# An antibody Fv against a Fusobacterium YwqK family antitoxin

The starting design was an antibody Fv lying across the strands and loops of a YwqK family antitoxin from a Fusobacterium toxin-antitoxin system. All structures and outcomes here were predicted by computation, and none was measured. Residues are numbered sequentially along each chain.

Target sequence: MKKLFVFVFLILCTSGFAKIQKVSKGQIKDVGDITISLLEKEPFTGMVVDGRDREYYVKGKPNGKWISFYDNGKMKSIENWKDGMLNGKYILYNERGKKVLETYYKDGIDNGKYAIYYSNGKPRIMGQIKNGVPVGKWKRYNAEGKLAGVSKY

Starting design: VH: QVQLVQSGAEVKKPGASVKVSCKASGYRFSYIPIHWVRQAPGQGLEWMGYIYIRDGTTKYHQNFKDRVTMTRDTSISTAYMELSRLRSDDTAVYYCARPDGVADFKIGLEYWGQGTTVTVSS VL: DIVMSQSPSSLSASVGDRVTITCKSSQSSGKNELYQYFFAWYQQKPGKSPKLLIYWIDNRASGVPDRFSGSGSGTDFTLTISSLQPEDFATYYCQQSGGPLTFGQGTKLEIK

Folding the sequences together gives this model.
């Protein structure tokens, strides 16, 4: 109990919070598909910061949530990465903050929900993708949000 | 912030080859393909193909597949397009361009190089 | 290849006019309707590289003024400039992405 408490206390006092290494784009370099820290001269683990944009890496490969922004401060994209491949939710927005694409990746390939929106954020067409290929019923909408058709793949 | 800077103008004779470079900066070069598009004098835009930088995979338009080679060097963030067996009708401005975003989505070509004029004449 | 036919090939208009340019594709995506949504418009001024104006039919690219709008579906697409400005003198190209990228032949817009 005392040893564990002292060890935990020393860690909290010396480090404060767990620190994600943050670097600028000028502090990294790509060698093939591996991102290298120019300072540490090894595969980068941490976060690349470029203005409001955030890009995460583990051992030189994209990993975790990537977020980008427009100059007006509104979100531009959300990407999820695992081991250098898109994996999970992928969202694009327009400059008015409206969603324009939502899809899901599995190991770098579209797999799951797929939705395209009008520029006003209302659904345009949506359905499912399996291994990069449309499957099942797909619904199309007009710009007012009314169902306009159904296609089957 | 994103920039694509191309090599300078070239004058070539029929039958020669030309290699145009496209140096990228301001983004993660390995994760976004580079497209090549040309424009003959007074004409529209003609897509030549792309290179997927991460693995070097290429797709060429059928009109160029026997004469074009697209390569890259990730250590200097540079893509290349080489066109062989040049003819006078290959005289054009050659552009490199990339889509927006880190995925290979068909969302249009957001960023363009300044263009490289290639003149093929006797 | 999908052929993109633009109309008109050239156009003269005055500052403040509403301008409409159309583009027709030789085919829709057939089985995969998603390819119709991978449609873009570009502006090119003399001696300059093309500039992306509209992506995915109706989304303005970064920094593109509100006077530019796109619409369309299937094989028929439209670029509209609601109130023409002097800086809009350019050639405009449509583009589809449903296979090899193909561009329309261009529409030259001249300001009176």
């Amino acid at each position: 109990m005392k040893k564990l408490f002292v060890f935990v206390f020393l860690i909290l006092c010396t480090s404060g919070f767990a620190k994600i290494q943050k670097v600028s784009k000028g502090q990294i370099k790509d060698v093939g598909d591996i991102t290298i820290s120019l300072l540490e001269k090894e595969p980068f683990t941490g976060m690349v910061v470029d203005g409001r944009d955030r890009e995460y890496y583990v051992k030189g490969k994209p990993n975790g949530k990537w977020i980008s922004f427009y100059d007006n401060g509104k979100m531009k994209s959300i990407e999820n990465w695992k081991d250098g491949m898109l994996n999970g939710k992928y969202i694009l927005y327009n400059e008015r903050g409206k969603k324009v694409l939502e899809t899901y990746y599995k190991d770098g390939i579209d797999n799951g929900k797929y939705a395209i929106y009008y520029s006003n954020g209302k659904p345009r067409i949506m359905g499912q993708i399996k291994n990069g290929v449309p499957v099942g019923k797909w619904k199309r909408y007009n710009a007012e949000g009314k169902l306009a058709g159904v296609s089957k793949y | 912030q994103v920039q694509l800077v191309q090599s300078g103008a070239e004058v070539k004779k029929p039958g020669a080859s030309v290699k145009v470079s496209c140096k990228a900066s301001g983004y993660r070069f390995s994760y976004i393909p580079i497209h090549w598009v040309r424009q003959a004098p007074g004409q529209g835009l003609e897509w030549m193909g792309y290179i997927y930088i991460r693995d070097g995979t290429t797709k060429y338009h059928q009109n160029f597949k026997d004469r074009v080679t697209m390569t890259r060097d990730t250590s200097i963030s540079t893509a290349y397009m080489e066109l062989s067996r040049l003819r006078s009708d290959d005289t054009a401005v050659y552009y490199c361009a990339r889509p927006d975003g880190v995925a290979d989505f068909k969302i249009g070509l957001e960023y363009w190089g300044q263009g490289t004029t290639v003149t093929v004449s006797s | 290849d999908i052929v993109m036919s633009q109309s008109p090939s050239s156009l003269s208009a005055s500052v403040g006019d509403r301008v409409t340019i159309t583009c027709k594709s030789s085919q829709s995506s057939g089985k995969n309707e998603l390819y119709q949504y991978f449609f873009a418009w570009y502006q090119q001024k003399p001696g300059k590289s093309p500039k992306l104006l509209i992506y995915w039919i109706d989304n303005r690219a970064s920094g593109v003024p509100d006077r530019f709008s796109g619409s369309g579906s299937g094989t028929d697409f439209t670029l509209t400039i609601s109130s023409l400005q002097p800086e809009d003198f350019a050639t405009y190209y449509c583009q589809q992405s449903g296979g090899p990228l193909t561009f329309g032949q261009g529409t030259k817009l001249e300001i009176k």

Heavy Arg28 formed a salt bridge with target Asp30, while heavy Tyr31, Val102 and Ala103 covered a patch containing target Trp81 and Tyr90. Light Leu34, Tyr37 and Trp56 met a second nonpolar patch around target Ile116 and Ile125. Light Glu33 and Asp58 paired with target Arg140 and Arg124, respectively.

Each mutant was built on and compared with the baseline, the best design so far. Only edits that raised the ranking were carried forward.

## Heavy Phe105Thr

Heavy Phe105Thr, in CDR-H3, ranked higher and became the baseline. The phenylalanine had only grazed target Asp110, and threonine found no steady partner, although light Asp58 settled against target Ser119. Removing a bulky, poorly used ring may have eased the fit.

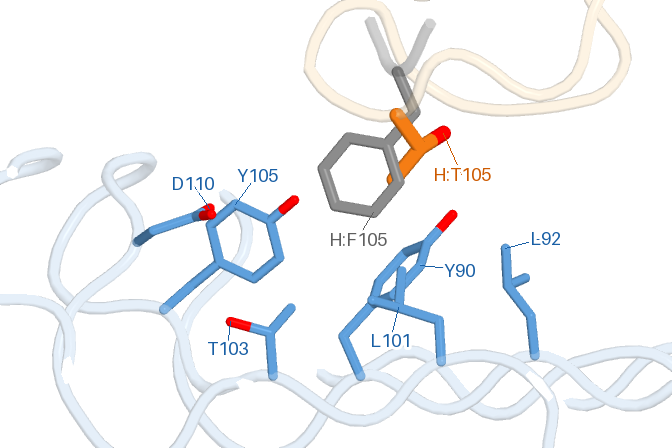
Heavy Phe105Thr, with the old side chain gray, the new one orange and target residues, including Leu101 and Asp110, blue. Here and below, any dashes link polar atoms that lie close in one sampled model; the text goes by what most predictions agree on, which may be fewer bonds.

## Light Leu34Thr

Light Leu34Thr, in CDR-L1, ranked far lower. Leucine had rested against target Tyr114, Ile125 and Trp138, whereas threonine reached only the tryptophan. The shorter, more polar side chain probably left this hydrophobic patch underfilled.

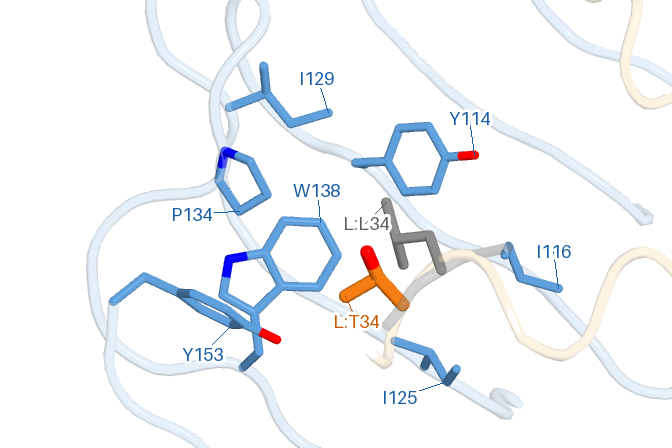
Light Leu34Thr with target Tyr114, Ile125 and Trp138.

## Light Glu33Lys and Asn59Tyr

Together, light Glu33Lys and Asn59Tyr ranked lower. In CDR-L1, lysine lost the glutamate's salt bridge to target Arg140 and its hydrogen bonds to target Ser151 and Tyr153. In CDR-L2, tyrosine traded a hydrogen bond to target Asn94 for one to the backbone of target Tyr117 and added contact with target Tyr118. Charge reversal beside an arginine seems the likelier cost, but neither edit was tested alone.

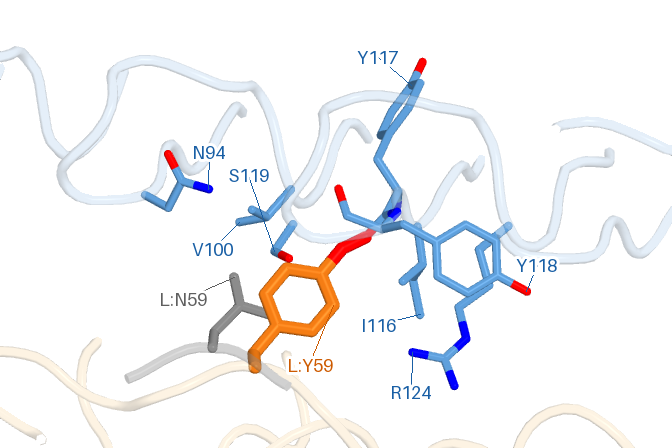
Light Asn59Tyr with target Asn94, Tyr117 and Tyr118.

## Heavy Val102Thr and Asp104Leu

The CDR-H3 pair heavy Val102Thr and Asp104Leu ranked lower. Valine had packed against target Trp81, Leu86 and Tyr90, while the similarly sized but polar threonine made only glancing contacts. Leucine, replacing an unengaged aspartate, merely brushed the target. Lost nonpolar packing is a plausible cause, though the edits were not separated.

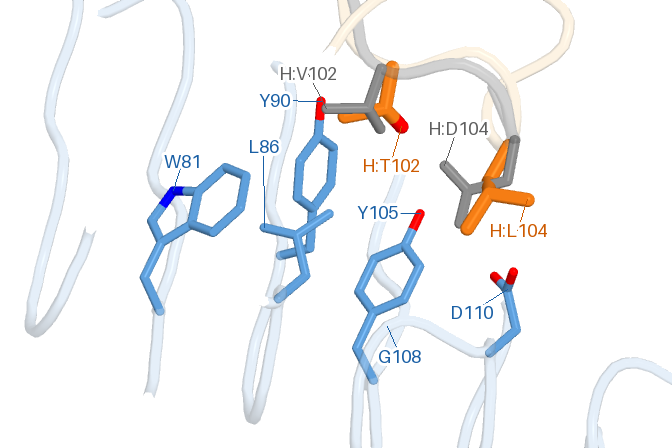
Heavy Val102Thr and Asp104Leu with target Trp81, Leu86 and Tyr90.

## Light Asp58Val

Light Asp58Val left the ranking about level. This CDR-L2 aspartate had hydrogen-bonded to target Ser119 and paired with target Arg124. Valine lay against the same arginine, and that packing, with shifts elsewhere, may have offset the lost polar bonds.

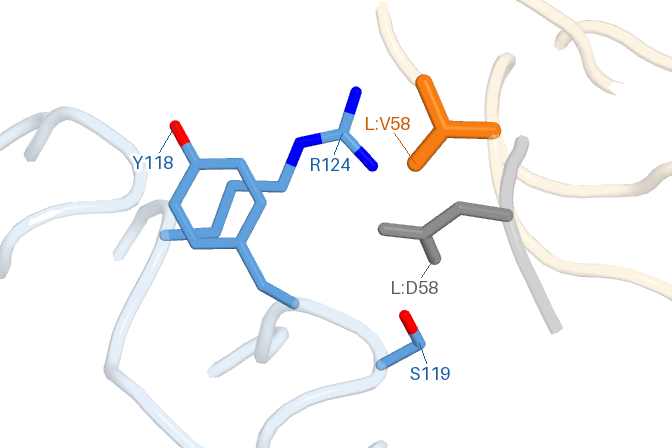
Light Asp58Val with target Ser119 and Arg124.

## Light Ala61Thr

The rank hardly moved with light Ala61Thr. Alanine had only skimmed target Glu95 and threonine made no lasting contact, suggesting that this CDR-L2 position contributed little.

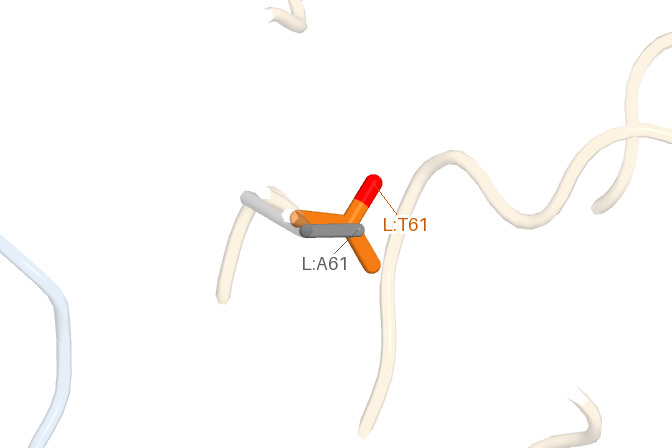
Light Ala61Thr, with no target residue near enough to show.

## Light Ser62Tyr

Light Ser62Tyr, also in CDR-L2, ranked alongside the baseline. Serine's hydrogen bond to target Glu95 gave way to packing against target Tyr70, Asp71 and Glu95 and a bond to the backbone of target Asn72. Light Trp56 meanwhile lost touch with target Ile116, so gains and losses may have cancelled.

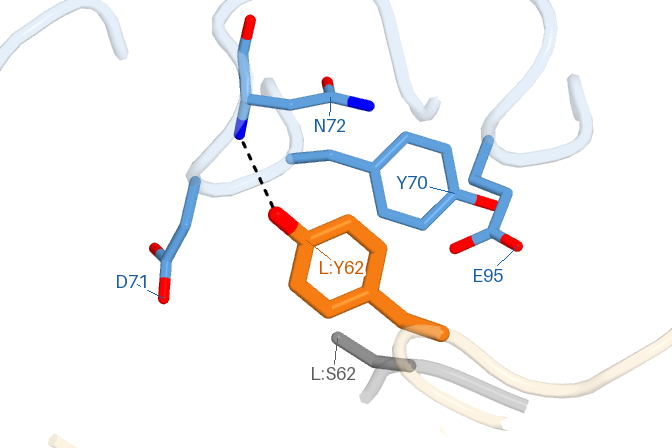
Light Ser62Tyr with target Tyr70, Asp71, Asn72 and Glu95.

## Heavy Gly26Arg

Heavy Gly26Arg, in CDR-H1, made no clear difference to the ranking. Both residues hydrogen-bonded to target Lys25 through their own backbone, an interaction that needs no particular side chain.

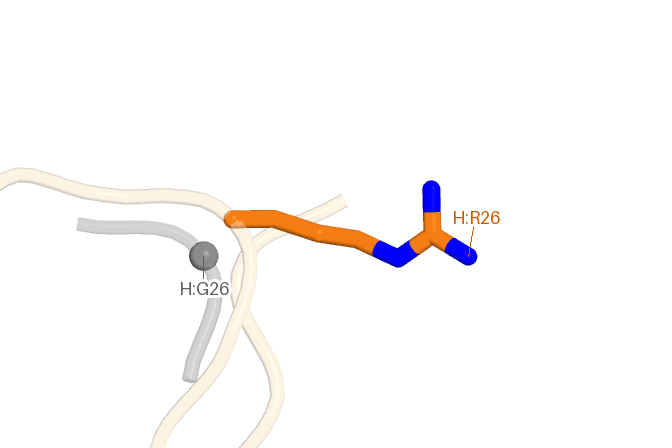
Heavy Gly26Arg, with no target residue drawn.

## Heavy Arg54Lys and Asp104Gly

With heavy Arg54Lys and Asp104Gly, the mutant ranked about the same. In CDR-H2, lysine kept the positive charge and the hydrogen bond to the backbone of target Gly84, though the salt bridge to target Asp33 became simple packing. Neither residue at heavy position 104 engaged the target steadily.

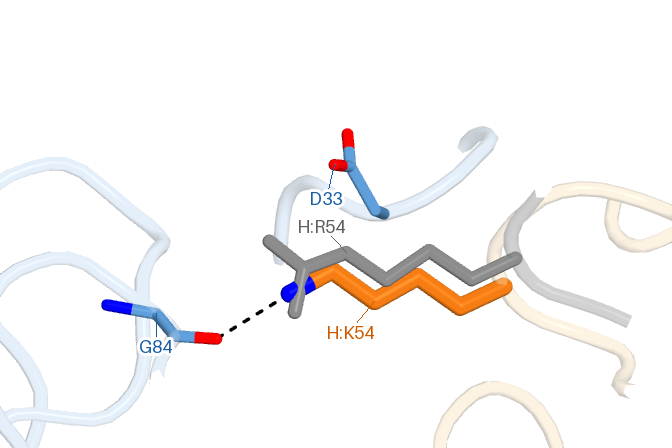
Heavy Arg54Lys with target Asp33 and Gly84.

## Heavy Val102Pro and light Gly30Lys

Heavy Val102Pro with light Gly30Lys ranked higher, and both edits entered the baseline. Proline retained valine's contacts with target Trp81, Leu86 and Tyr90 and added target Glu79. Neighbouring heavy Ala103 gained packing against target Tyr90 and Tyr105, although heavy Asp100 lost its salt bridge to target Lys76.

Proline restricts the backbone and may have held CDR-H3 in a shape suited to this aromatic surface. Light position 30, in CDR-L1, had no steady contact before or after, but a contribution from the lysine cannot be excluded.

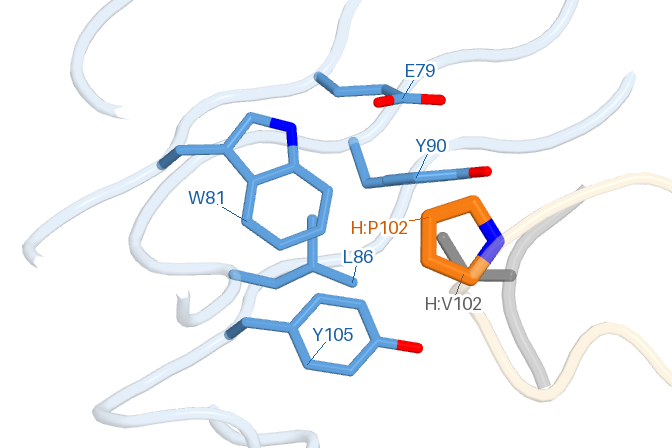
Heavy Val102Pro with target Glu79, Trp81, Leu86 and Tyr90.

## Heavy Ser30Ile and Arg54Tyr

Combining heavy Ser30Ile and Arg54Tyr sent the rank far lower. Isoleucine, lacking a hydroxyl, lost the CDR-H1 serine's bond to the backbone of target Gly32. Tyrosine kept neither arginine's bond to target Gly84 nor its packing on target Met85. Heavy Tyr31 also lost its bond to the backbone of target Asp33, suggesting that the pair disrupted a network holding these target loops.

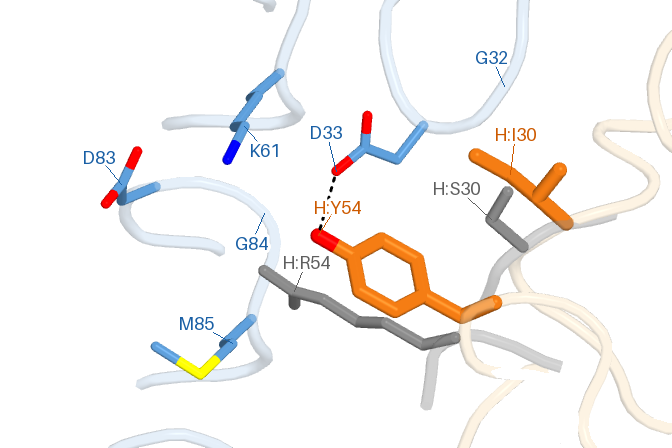
Heavy Ser30Ile and Arg54Tyr with target Gly32, Asp33, Gly84 and Met85.

## Heavy Ile32Tyr and Ala103Phe

Heavy Ile32Tyr with Ala103Phe ranked far lower. Heavy position 32 made no steady contact in either form. Phenylalanine left alanine's site on target Tyr90 and Tyr105 for target Trp81 and Leu86, while heavy Arg28 and Tyr31 lost contacts. The added bulk may have unsettled both CDR-H1 and CDR-H3.

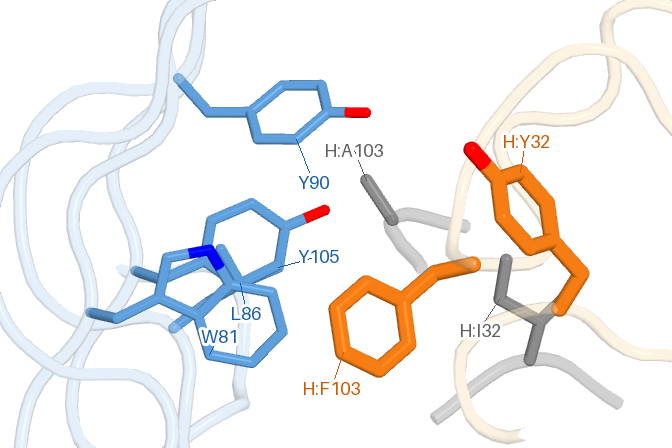
Heavy Ile32Tyr and Ala103Phe with target Trp81, Leu86, Tyr90 and Tyr105.

## Light Leu34Ile

Light Leu34Ile ranked lower. Like leucine, isoleucine touched target Tyr114, Ile125 and Trp138, so its own contacts do not explain the drop. Branching nearer the backbone may have shifted the fit, since light Trp56 lost contact with target Ile116.

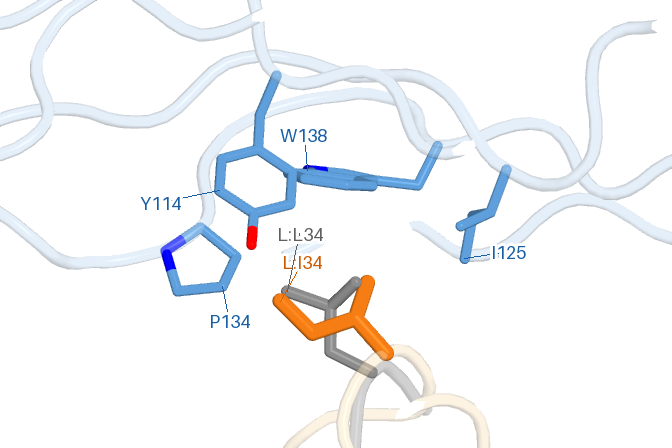
Light Leu34Ile with target Tyr114, Ile125 and Trp138.

## Light Arg60Leu

The ranking held steady with light Arg60Leu. The edit removed a CDR-L2 positive charge near target Arg96, and leucine found no partner. Any repulsion had apparently cost little.

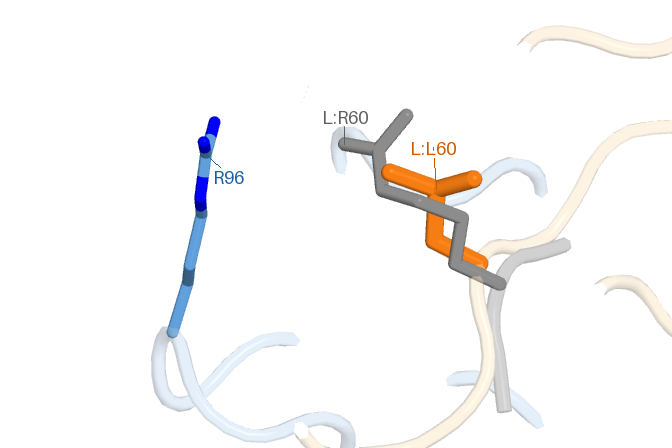
Light Arg60Leu with target Arg96.

## Heavy Arg54Tyr and Ala103Phe

The mutant carrying heavy Arg54Tyr and Ala103Phe ranked far lower. Tyrosine hydrogen-bonded to target Asp33 but gave up arginine's contacts with target Gly84 and Met85. Phenylalanine touched target Leu86 in place of target Tyr90 and Tyr105. The new contacts seem to have been poor substitutes for the old.

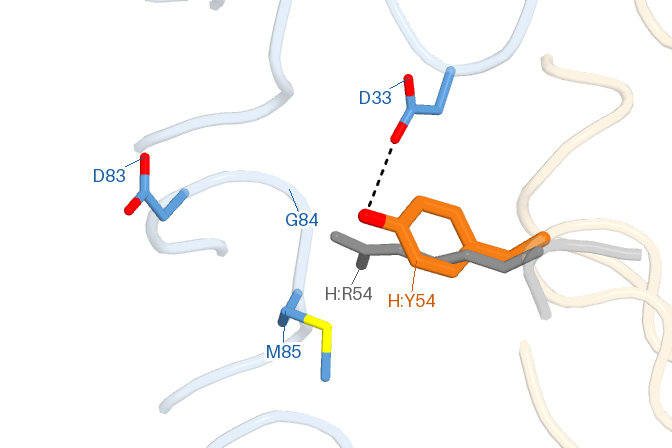
Heavy Arg54Tyr with target Asp33, Gly84 and Met85.

## Heavy Thr105Phe

The reversion heavy Thr105Phe ranked lower. In this baseline, threonine rested on target Leu101, whereas phenylalanine made no steady contact. Heavy Pro102 and Asp104 also lost contacts, supporting the inference that the ring hindered the seating of CDR-H3.

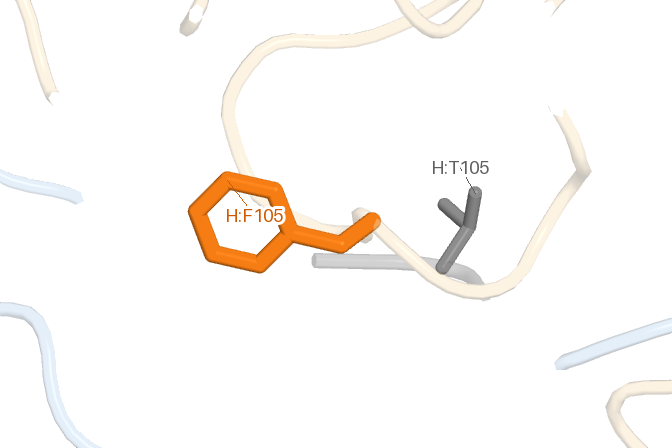
Heavy Thr105Phe, with the old binder laid onto the new pose and no target residue near enough to show.

## Heavy Ala103Phe

On its own, heavy Ala103Phe ranked lower. The ring kept contact with target Tyr90 but exchanged target Tyr105 for target Leu101, and the backbone of heavy Asp104 lost its bond to target Tyr105. The site appeared to suit a small residue. The drop was smaller than in either double mutant containing this edit, suggesting that heavy Ile32Tyr and Arg54Tyr had added costs of their own.

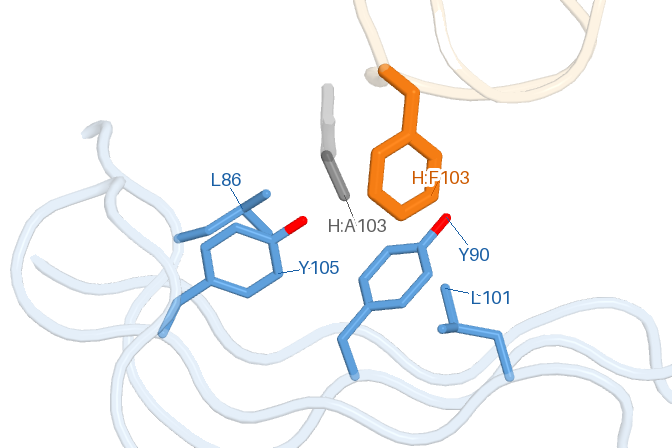
Heavy Ala103Phe with target Tyr90, Leu101 and Tyr105.

## Heavy Phe105Thr, heavy Val102Pro and light Gly30Lys together

The best design carried these three edits. It ranked far higher than the start, and its interface was predicted with confidence.

Final design: VH: QVQLVQSGAEVKKPGASVKVSCKASGYRFSYIPIHWVRQAPGQGLEWMGYIYIRDGTTKYHQNFKDRVTMTRDTSISTAYMELSRLRSDDTAVYYCARPDGPADTKIGLEYWGQGTTVTVSS VL: DIVMSQSPSSLSASVGDRVTITCKSSQSSKKNELYQYFFAWYQQKPGKSPKLLIYWIDNRASGVPDRFSGSGSGTDFTLTISSLQPEDFATYYCQQSGGPLTFGQGTKLEIK

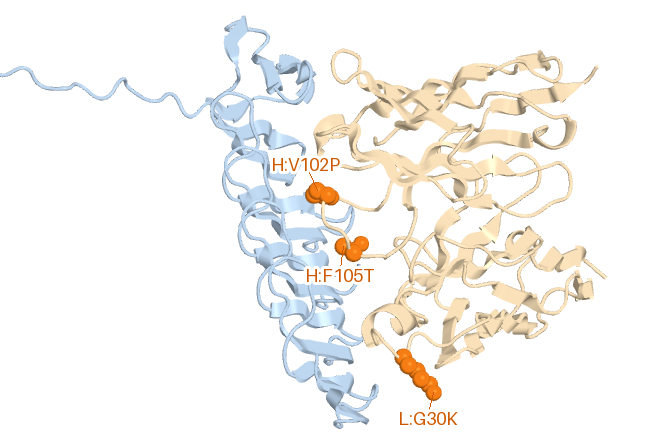
The final complex, with the target pale blue, the binder pale orange and the side chains that differ from the start as orange spheres.

## What the target wants from a binder

The predictions favored a close fit at two hydrophobic patches. Around target Trp81, Tyr90 and Leu101, they preferred compact CDR-H3 residues: alanine at heavy 103, threonine at heavy 105 and proline at heavy 102, the last tested only alongside light Lys30. At target Tyr114, Ile125 and Trp138, they preferred leucine at light 34, where even isoleucine fell short. Heavy Arg28 and Tyr31 and light Tyr37 and Trp56 also carried the modelled interface but were never varied.

On the less certain evidence of paired edits, the predictions favored glutamate at light 33 facing target Arg140, serine at heavy 30, and arginine or lysine at heavy 54 to bond with the target backbone. Edits at heavy 26 and light 58, 60, 61 and 62 were tolerated without gain. For predicted binding, the changes to avoid were phenylalanine at heavy 103 or 105, a shorter or β-branched residue at light 34, and probably tyrosine at heavy 32 or 54 or a positive charge at light 33.